Scientist: The target is a GIY-YIG domain-containing protein from the Patescibacteria group, possibly just one domain of it. Its site spans a helix and a neighbouring strand, and the binder is an antibody Fv.

Target sequence: MYYVYIIKLSNNLLYTGRSDNLTRRMLEHNRGKVKATKNYRPIKLIYYEAFCVKLDTIRREKYLKTTQGKRMIKLMLKESIK

Starting binder: VH: DVQLQESGPSLVKPSQTLSLTCSVTGDSVRFNFWSWIRKFPGNRLEYMGYVYLGGRTKYNPSLKSRISITRDTSKNQYYLDLNSVTTEDTATYYCANLLLDYWGQGTLVTVSA VL: DIVLTQSPATLSVTPGNSVSLSCRASQSVEDYLHWYQQKSHESPRLLIKFASERASGIPSRFSGSGSGTDFTLSINSVETEDFGMYFCQQLNSEPWTFGGGTKLEIK

Predicted complex (target, then binder):
Amino acid sequence: MYYVYIIKLSNNLLYTGRSDNLTRRMLEHNRGKVKATKNYRPIKLIYYEAFCVKLDTIRREKYLKTTQGKRMIKLMLKESIK
Amino acid sequence: DVQLQESGPSLVKPSQTLSLTCSVTGDSVRFNFWSWIRKFPGNRLEYMGYVYLGGRTKYNPSLKSRISITRDTSKNQYYLDLNSVTTEDTATYYCANLLLDYWGQGTLVTVSA
Amino acid sequence: DIVLTQSPATLSVTPGNSVSLSCRASQSVEDYLHWYQQKSHESPRLLIKFASERASGIPSRFSGSGSGTDFTLSINSVETEDFGMYFCQQLNSEPWTFGGGTKLEIK
């Protein structure tokens, strides 16, 4: 399985990523191995989607990082980001 | 600050189900990862499993047919159910977060006839 | 499962002296290794995360080193509050496993 995930950072901003091992990826974020998030720890996993095919995951991550994707995330996860 | 507190019976008979509750304050069980660990007599620690977003779980394979970890986000609690216990399941049970930097106080459960 | 072998099983030390505790993994765990202290009737306390990073609030006399299969927890100038059990744990490969522990006791 391949995952697209959304984490909430300590500054209350969101980060979208992908991984084939979600638990290990969360450990990497919290230990500061991910440049984009290392200064905003601890992080909180608030959403993920699972795909059987890696290419679908790549396409989904790219969409979620667009302005339209970010707008959808804030509506979809309205209660999760509070 | 995150705080965790185990509760449940201290004595369980063989073949029954061991059921424990972890009450969490300072964070939501809806998000992140929430674990159960046990310590046997003789100081051996075993990581039992965790529950995370959407109620999904991962279990130690040694327990997979007997263990269930669930949660109730409205009560901010998560639970351990261990089926068909034997005296070998006598241990102190801890709840903890994923990184194991927040632990409950532990609760001793004795399995005895 | 990855086996963690801790040595010695018991270590007797006079307060003020320094000690080193060993944890050896049956296969590489990279630096995904934590150290815990557990005193009698207490929950485990995280000391060192990811082989060498001191956890929040942990005194500087505690340090960790190593990677791969061989890891060391060092306690410089042991204090009376340091006596108890010490465990290593790997988080590199599920199921995550603990070492058998080292008992640190007063000489």
């Amino acid at each position: 399985m391949y995952y697209v995930y959304i984490i909430k950072l300590s500054n209350n901003l969101l980060y979208t990523g992908r991984s084939d091992n979600l638990t290990r990826r969360m450990l990497e974020h919290n230990r500061g191995k991910v440049k984009a998030t290392k200064n905003y720890r601890p992080i909180k996993l608030i959403y993920y989607e699972a795909f059987c095919v890696k290419l679908d995951t790549i396409r989904r991550e790219k969409y979620l990082k667009t302005t339209q994707g970010k707008r959808m995330i804030k509506l979809m996860l309205k209660e999760s980001i509070k | 600050d995150v705080q965790l507190q185990e509760s449940g019976p201290s004595l369980v008979k063989p073949s029954q189900t061991l059921s424990l509750t972890c009450s969490v304050t300072g964070d939501s069980v809806r998000f992140n990862f929430w674990s159960w660990i046990r310590k046997f007599p003789g100081n051996r620690l075993e990581y039992m499993g965790y529950v995370y977003l959407g109620g999904r779980t991962k279990y130690n394979p040694s327990l997979k047919s007997r263990i269930s970890i669930t949660r109730d986000t409205s009560k901010n609690q998560y639970y351990l159910d261990l089926n068909s216990v034997t005296t070998e399941d006598t241990a102190t049970y801890y709840c903890a977060n994923l990184l194991l930097d927040y632990w409950g106080q532990g609760t001793l459960v004795t399995v005895s006839a | 499962d990855i086996v963690l072998t801790q040595s010695p099983a018991t270590l007797s030390v006079t307060p003020g002296n320094s000690v080193s505790l060993s944890c050896r993994a049956s296969q590489s765990v990279e630096d995904y290794l934590h150290w815990y202290q557990q005193k009698s009737h207490e929950s485990p306390r995280l000391l060192i995360k990811f082989a060498s990073e001191r956890a929040s609030g942990i005194p500087s006399r505690f340090s960790g080193s190593g990677s791969g299969t061989d890891f060391t927890l060092s306690i410089n100038s042991v204090e009376t509050e340091d006596f108890g059990m010490y465990f290593c744990q790997q988080l590199n490969s599920e199921p995550w496993t603990f070492g058998g522990g080292t008992k640190l006791e007063i000489k």

Colleague: Structures and outcomes here are all computed, with a model's interface score standing in for measured binding. Numbering runs sequentially along each chain. Binder residues carry HC or LC, for heavy or light chain, and unlabelled residues are the target's. At the start, HC loops cover the strand from Lys44 to Tyr48, while both chains meet the helix from Thr23 to Arg31.

Scientist: What does the first step, HC F31P + HC F33Y + HC L98Y, do?

Colleague: It is inferior by the score, with no reliable pose. HC Phe31 originally rests against Lys44, Ile46 and Ser80, HC Phe33 against Thr23, Met26 and Leu45, and HC Leu98 against Leu27. Proline removes an aromatic surface and the tyrosines may crowd these patches, but the effects cannot be separated.

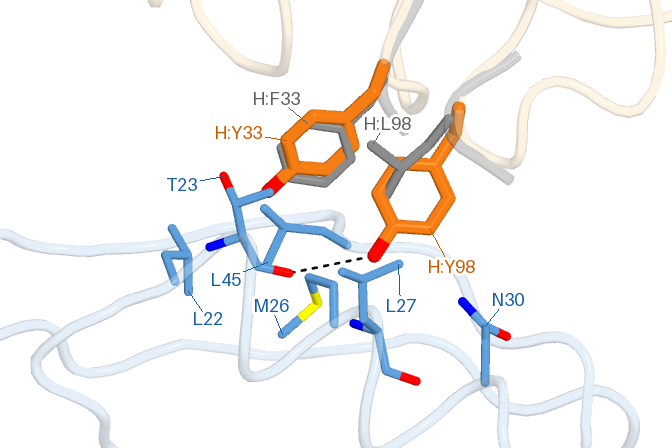
HC F33Y and HC L98Y near Thr23, Met26, Leu27 and Leu45, with old side chains gray, new ones orange and target residues blue. Throughout, dashed lines are the polar contacts of just the one model drawn; some don't hold up in repeat predictions, and the text doesn't count them.

Scientist: And HC N32P + HC L98M + LC L91Y?

Colleague: Also inferior by the score, and the placement is uncertain. In the starting design, HC Asn32 hydrogen-bonds to the Leu45 backbone, and both leucines touch Leu27. Proline cannot donate that bond, and the other replacements may fit the helix poorly.

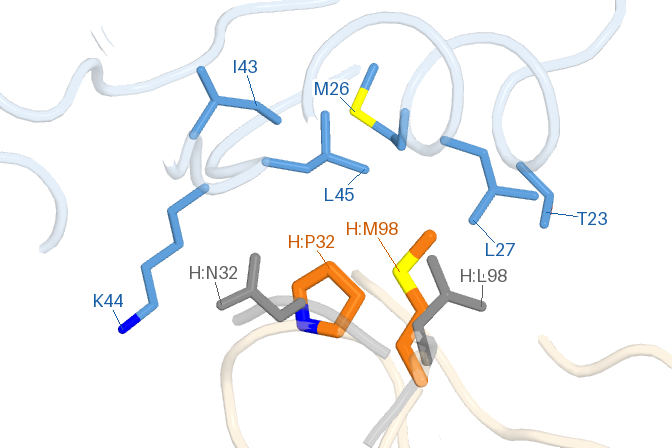
HC L98M and HC N32P near Met26, Leu27, Lys44 and Leu45.

Scientist: What about HC Y50S alone?

Colleague: The score rates it inferior, again without a dependable pose. HC Tyr50, in CDR-H2, both covers Thr23 and hydrogen-bonds to it. Serine keeps a hydroxyl but probably lacks the reach and bulk.

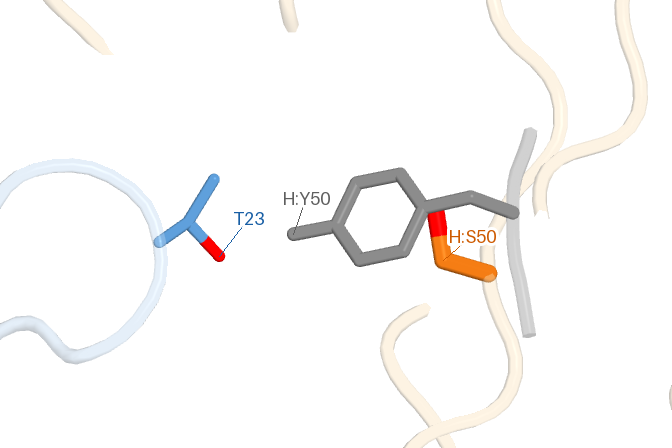
HC Y50S beside Thr23.

Scientist: How does HC N32K + LC F50Y fare?

Colleague: It is superior by the score and becomes the incumbent. HC Lys32 makes no lasting contact, while LC Tyr50 lies against Arg31 as phenylalanine does. Elsewhere, the HC Leu53 backbone gains a hydrogen bond to Tyr48, and HC Asp27 loses its salt bridge to Lys44. The edited residues' own contacts don't explain the gain.

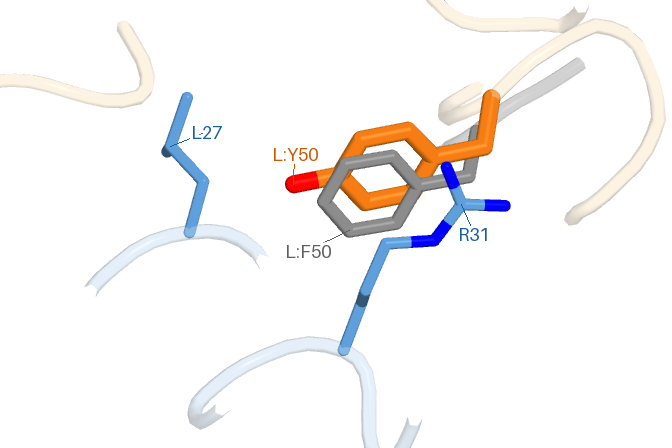
LC F50Y near Leu27 and Arg31.

Scientist: From there, LC Y32R + LC Y50F?

Colleague: Far inferior by the score, with no trustworthy pose. The incumbent's LC Tyr32, in CDR-L1, hydrogen-bonds to Arg24 and touches Arg31, which LC Tyr50 also meets. Another positive charge near these arginines could be costly, though a hydroxyl disappears from LC position 50 too.

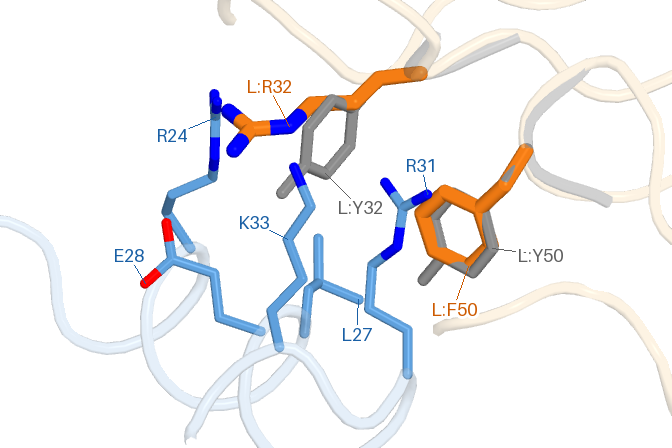
LC Y32R and LC Y50F laid onto the earlier design's pose, near Arg24, Glu28 and Arg31.

Scientist: What about HC K32N + HC L100T + LC Y32R?

Colleague: This is superior by the score, and all three carry forward. The pose shifts, and LC Arg32 forms a salt bridge with Glu28 despite sitting close to the like-charged Arg24. The restored HC Asn32 grazes the strand. HC Thr100 brushes Asn30, where leucine has no steady contact, and the HC Leu99 backbone gains a hydrogen bond to Asn30. No edit is isolated, but the LC arginine's value seems to depend on its surroundings.

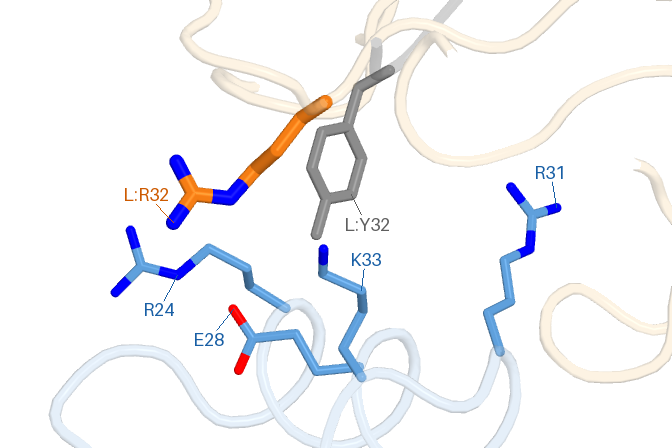
LC Y32R among Arg24, Glu28, Arg31 and Lys33.

Scientist: And LC Y50F by itself?

Colleague: By the score, it is inferior. The ring still meets Arg31 and Lys33 and adds Glu28, but HC Leu99 loses its backbone bond to Asn30. That indirect loss may outweigh the extra packing.

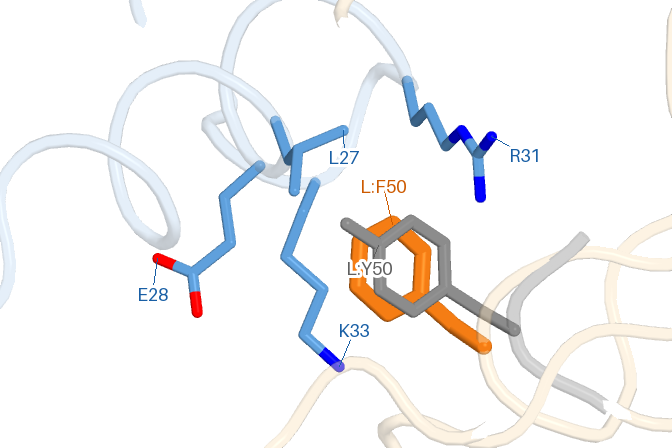
LC Y50F near Glu28, Arg31 and Lys33.

Scientist: Next, HC D27L + HC L53E + LC R32Y?

Colleague: It comes out far inferior by the score, and no pose is convincing. The edits remove the partners for two of the incumbent's salt bridges, to Lys44 and Glu28. They also put a charge where HC Leu53 covers the largely hydrophobic stretch from Leu45 to Tyr48. Any of these could hurt.

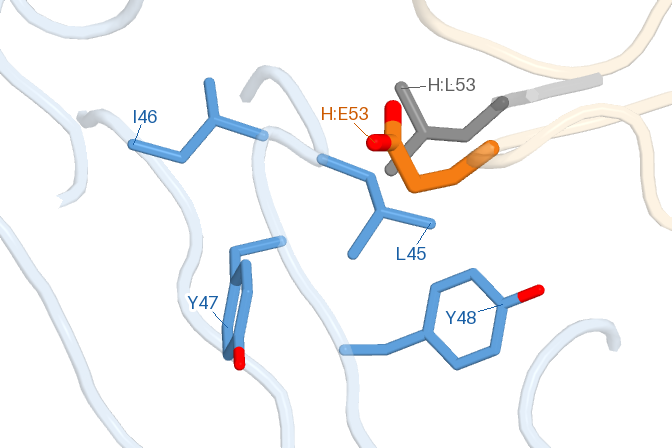
HC L53E beside Leu45, Ile46, Tyr47 and Tyr48.

Scientist: How about HC G54D + LC Y50F?

Colleague: The pair is superior by the score, giving a new incumbent. Where glycine makes no stable contact, HC Asp54 touches Tyr48 and hydrogen-bonds to it. HC Asn32 also bonds to the Leu45 backbone again. LC Phe50 meets Glu28, Arg31 and Lys33, as it does alone. Since that edit alone is inferior on the same background, the credit points to the aspartate.

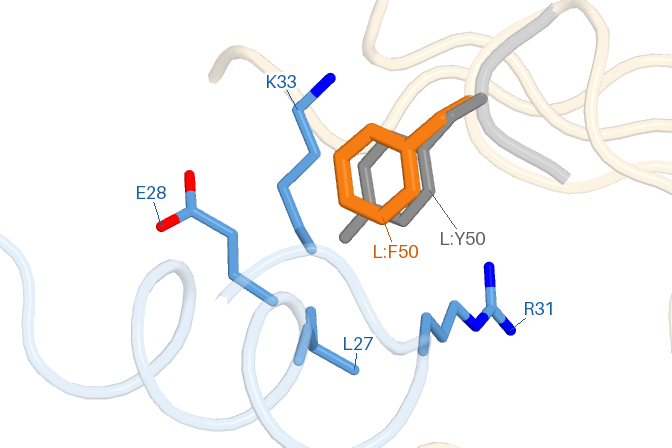
LC Y50F beside Leu27, Glu28, Arg31 and Lys33.

Scientist: What does HC R56Q do?

Colleague: The result is inferior by the score. HC Arg56 hydrogen-bonds to Tyr48, whereas glutamine only skims it. The shorter, neutral side chain probably reaches less well.

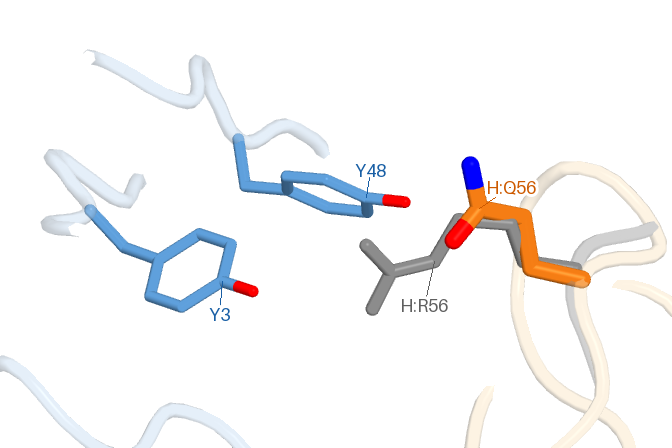
HC R56Q near Tyr3 and Tyr48.

Scientist: And HC V29I?

Colleague: It is about level by the score, so the incumbent stays. Neither side chain at this CDR-H1 position keeps contact with the target, so an extra methylene presumably changes little.

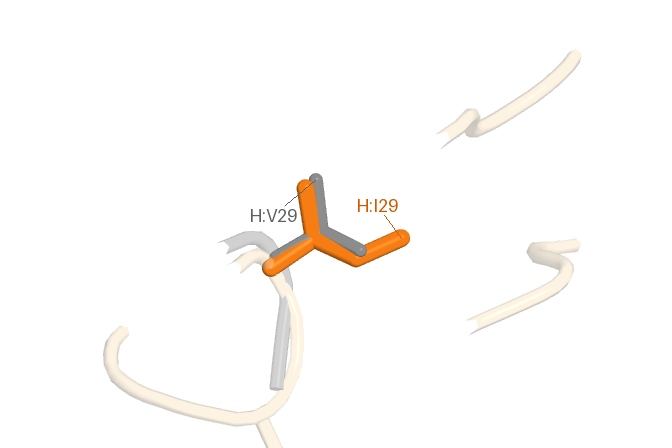
HC V29I, with no target residue close enough to draw.

Scientist: What about HC Y52L?

Colleague: The score ranks it superior, and it is kept. HC Tyr52 lies against Leu22, Thr23 and Tyr48 and hydrogen-bonds to Thr23, while leucine only brushes the latter two. Thr23 also loses its bond to HC Tyr50 but gains one from LC Glu94. A smaller residue may let the chains settle better, though the contacts alone would not suggest a gain.

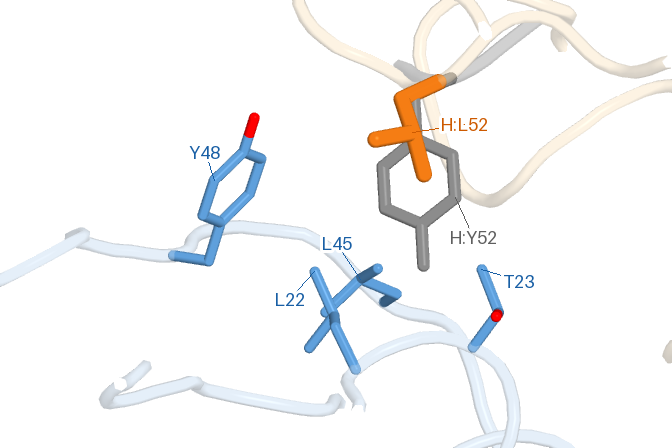
HC Y52L near Leu22, Thr23 and Tyr48.

Scientist: Then LC H34Q + LC F50N + LC E53D?

Colleague: Superior by the score, and this takes over as incumbent. LC Gln34 keeps histidine's hydrogen bond to Arg31. LC Asn50 still touches Arg31 and Lys33 and adds a bond to the Arg31 backbone, which a phenyl ring cannot make. LC Asp53 gives up glutamate's faint touch on Arg31. Amides plausibly suit this polar end of the helix, but the credit belongs to the set.

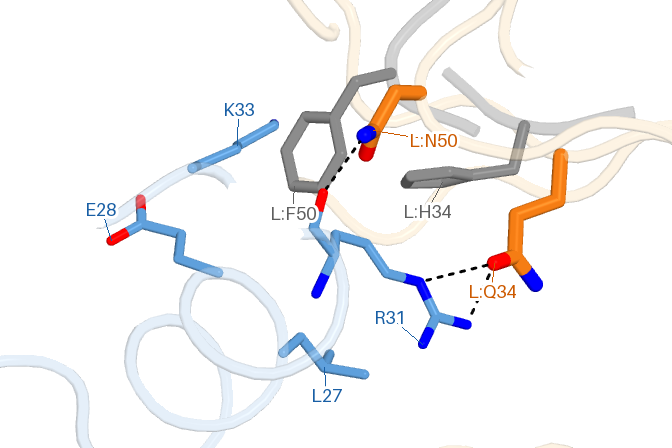
LC F50N and LC H34Q near Glu28, Arg31 and Lys33.

Scientist: How does HC L99Y + LC E94Q do?

Colleague: By the score, it is far inferior. HC Tyr99, in CDR-H3, still covers Met26, Leu27 and Asn30 but lacks the leucine's backbone bond to Asn30. LC Gln94 loses glutamate's bond to Thr23. The bulky ring may displace the loop, and a neutral amide is a weaker acceptor than a carboxylate.

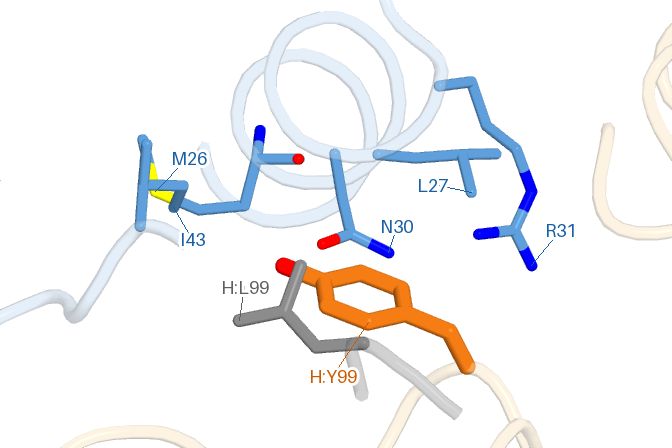
HC L99Y against Met26, Leu27 and Asn30.

Scientist: And HC N32P + LC L91I?

Colleague: That is far inferior by the score. HC Asn32 bonds to the Leu45 backbone through both its side chain and its own backbone, while proline merely touches Leu45. LC Ile91 still meets Leu27. Despite some contacts gained elsewhere, the lost strand pairing seems the likelier cause, though it is not isolated.

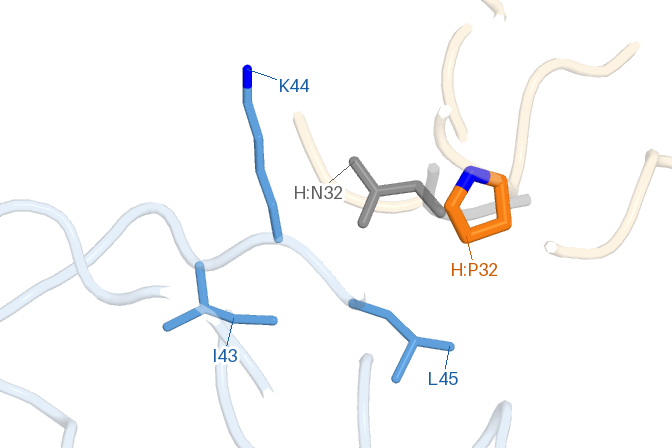
HC N32P near Ile43, Lys44 and Leu45.

Scientist: What about HC F31N + HC N32R?

Colleague: It is far inferior by the score, and the pose becomes unreliable. The ring covering Lys44, Ile46 and Ser80 goes, along with the asparagine that bonds to Leu45. Arginine might also be repelled by Lys44, although the earlier lysine here belongs to a superior variant.

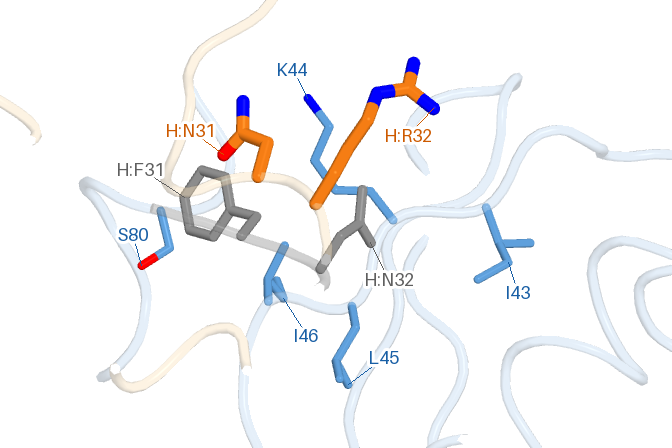
HC F31N and HC N32R laid onto the earlier design's pose, near Lys44, Leu45, Ile46 and Ser80.

Scientist: Which design is best overall?

Colleague: The incumbent carrying HC Y52L + HC G54D + HC L100T + LC Y32R + LC H34Q + LC F50N + LC E53D. It is far superior to the start by the score, and its predicted interface is confident.

Final binder: VH: DVQLQESGPSLVKPSQTLSLTCSVTGDSVRFNFWSWIRKFPGNRLEYMGYVLLDGRTKYNPSLKSRISITRDTSKNQYYLDLNSVTTEDTATYYCANLLTDYWGQGTLVTVSA VL: DIVLTQSPATLSVTPGNSVSLSCRASQSVEDRLQWYQQKSHESPRLLIKNASDRASGIPSRFSGSGSGTDFTLSINSVETEDFGMYFCQQLNSEPWTFGGGTKLEIK

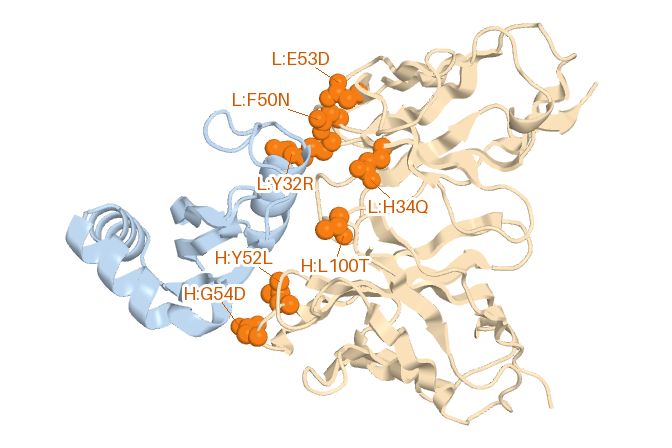
The final complex, with the target pale blue, the binder pale orange and side chains that differ from the start as orange spheres.

Scientist: So what does this target want from a binder?

Colleague: Along the strand, the predictions favor hydrophobic cover from HC Phe31 and HC Leu53, with HC Asn32 bonding to the Leu45 backbone. Tyr48 suits a hydrogen-bonding partner such as HC Asp54. Arginine beats glutamine at HC position 56, though it has no steady contact in the final model.

On the helix, they favor HC Phe33, HC Leu99, LC Leu91 and LC Trp96 around Leu27, with HC Tyr50 and LC Glu94 at Thr23 and leucine over tyrosine at HC position 52. The charged residues suit matched partners: LC Arg32 for Glu28, LC Asp31 for Lys33, and HC Asp101 plus the amides LC Gln34 and LC Asn50 for Arg31.

They disfavor shrinking HC Tyr50 to serine. More tentatively, because these edits come in combinations, they argue against proline at HC positions 31 and 32, charge at HC position 53, and tyrosine in place of the leucines facing Leu27.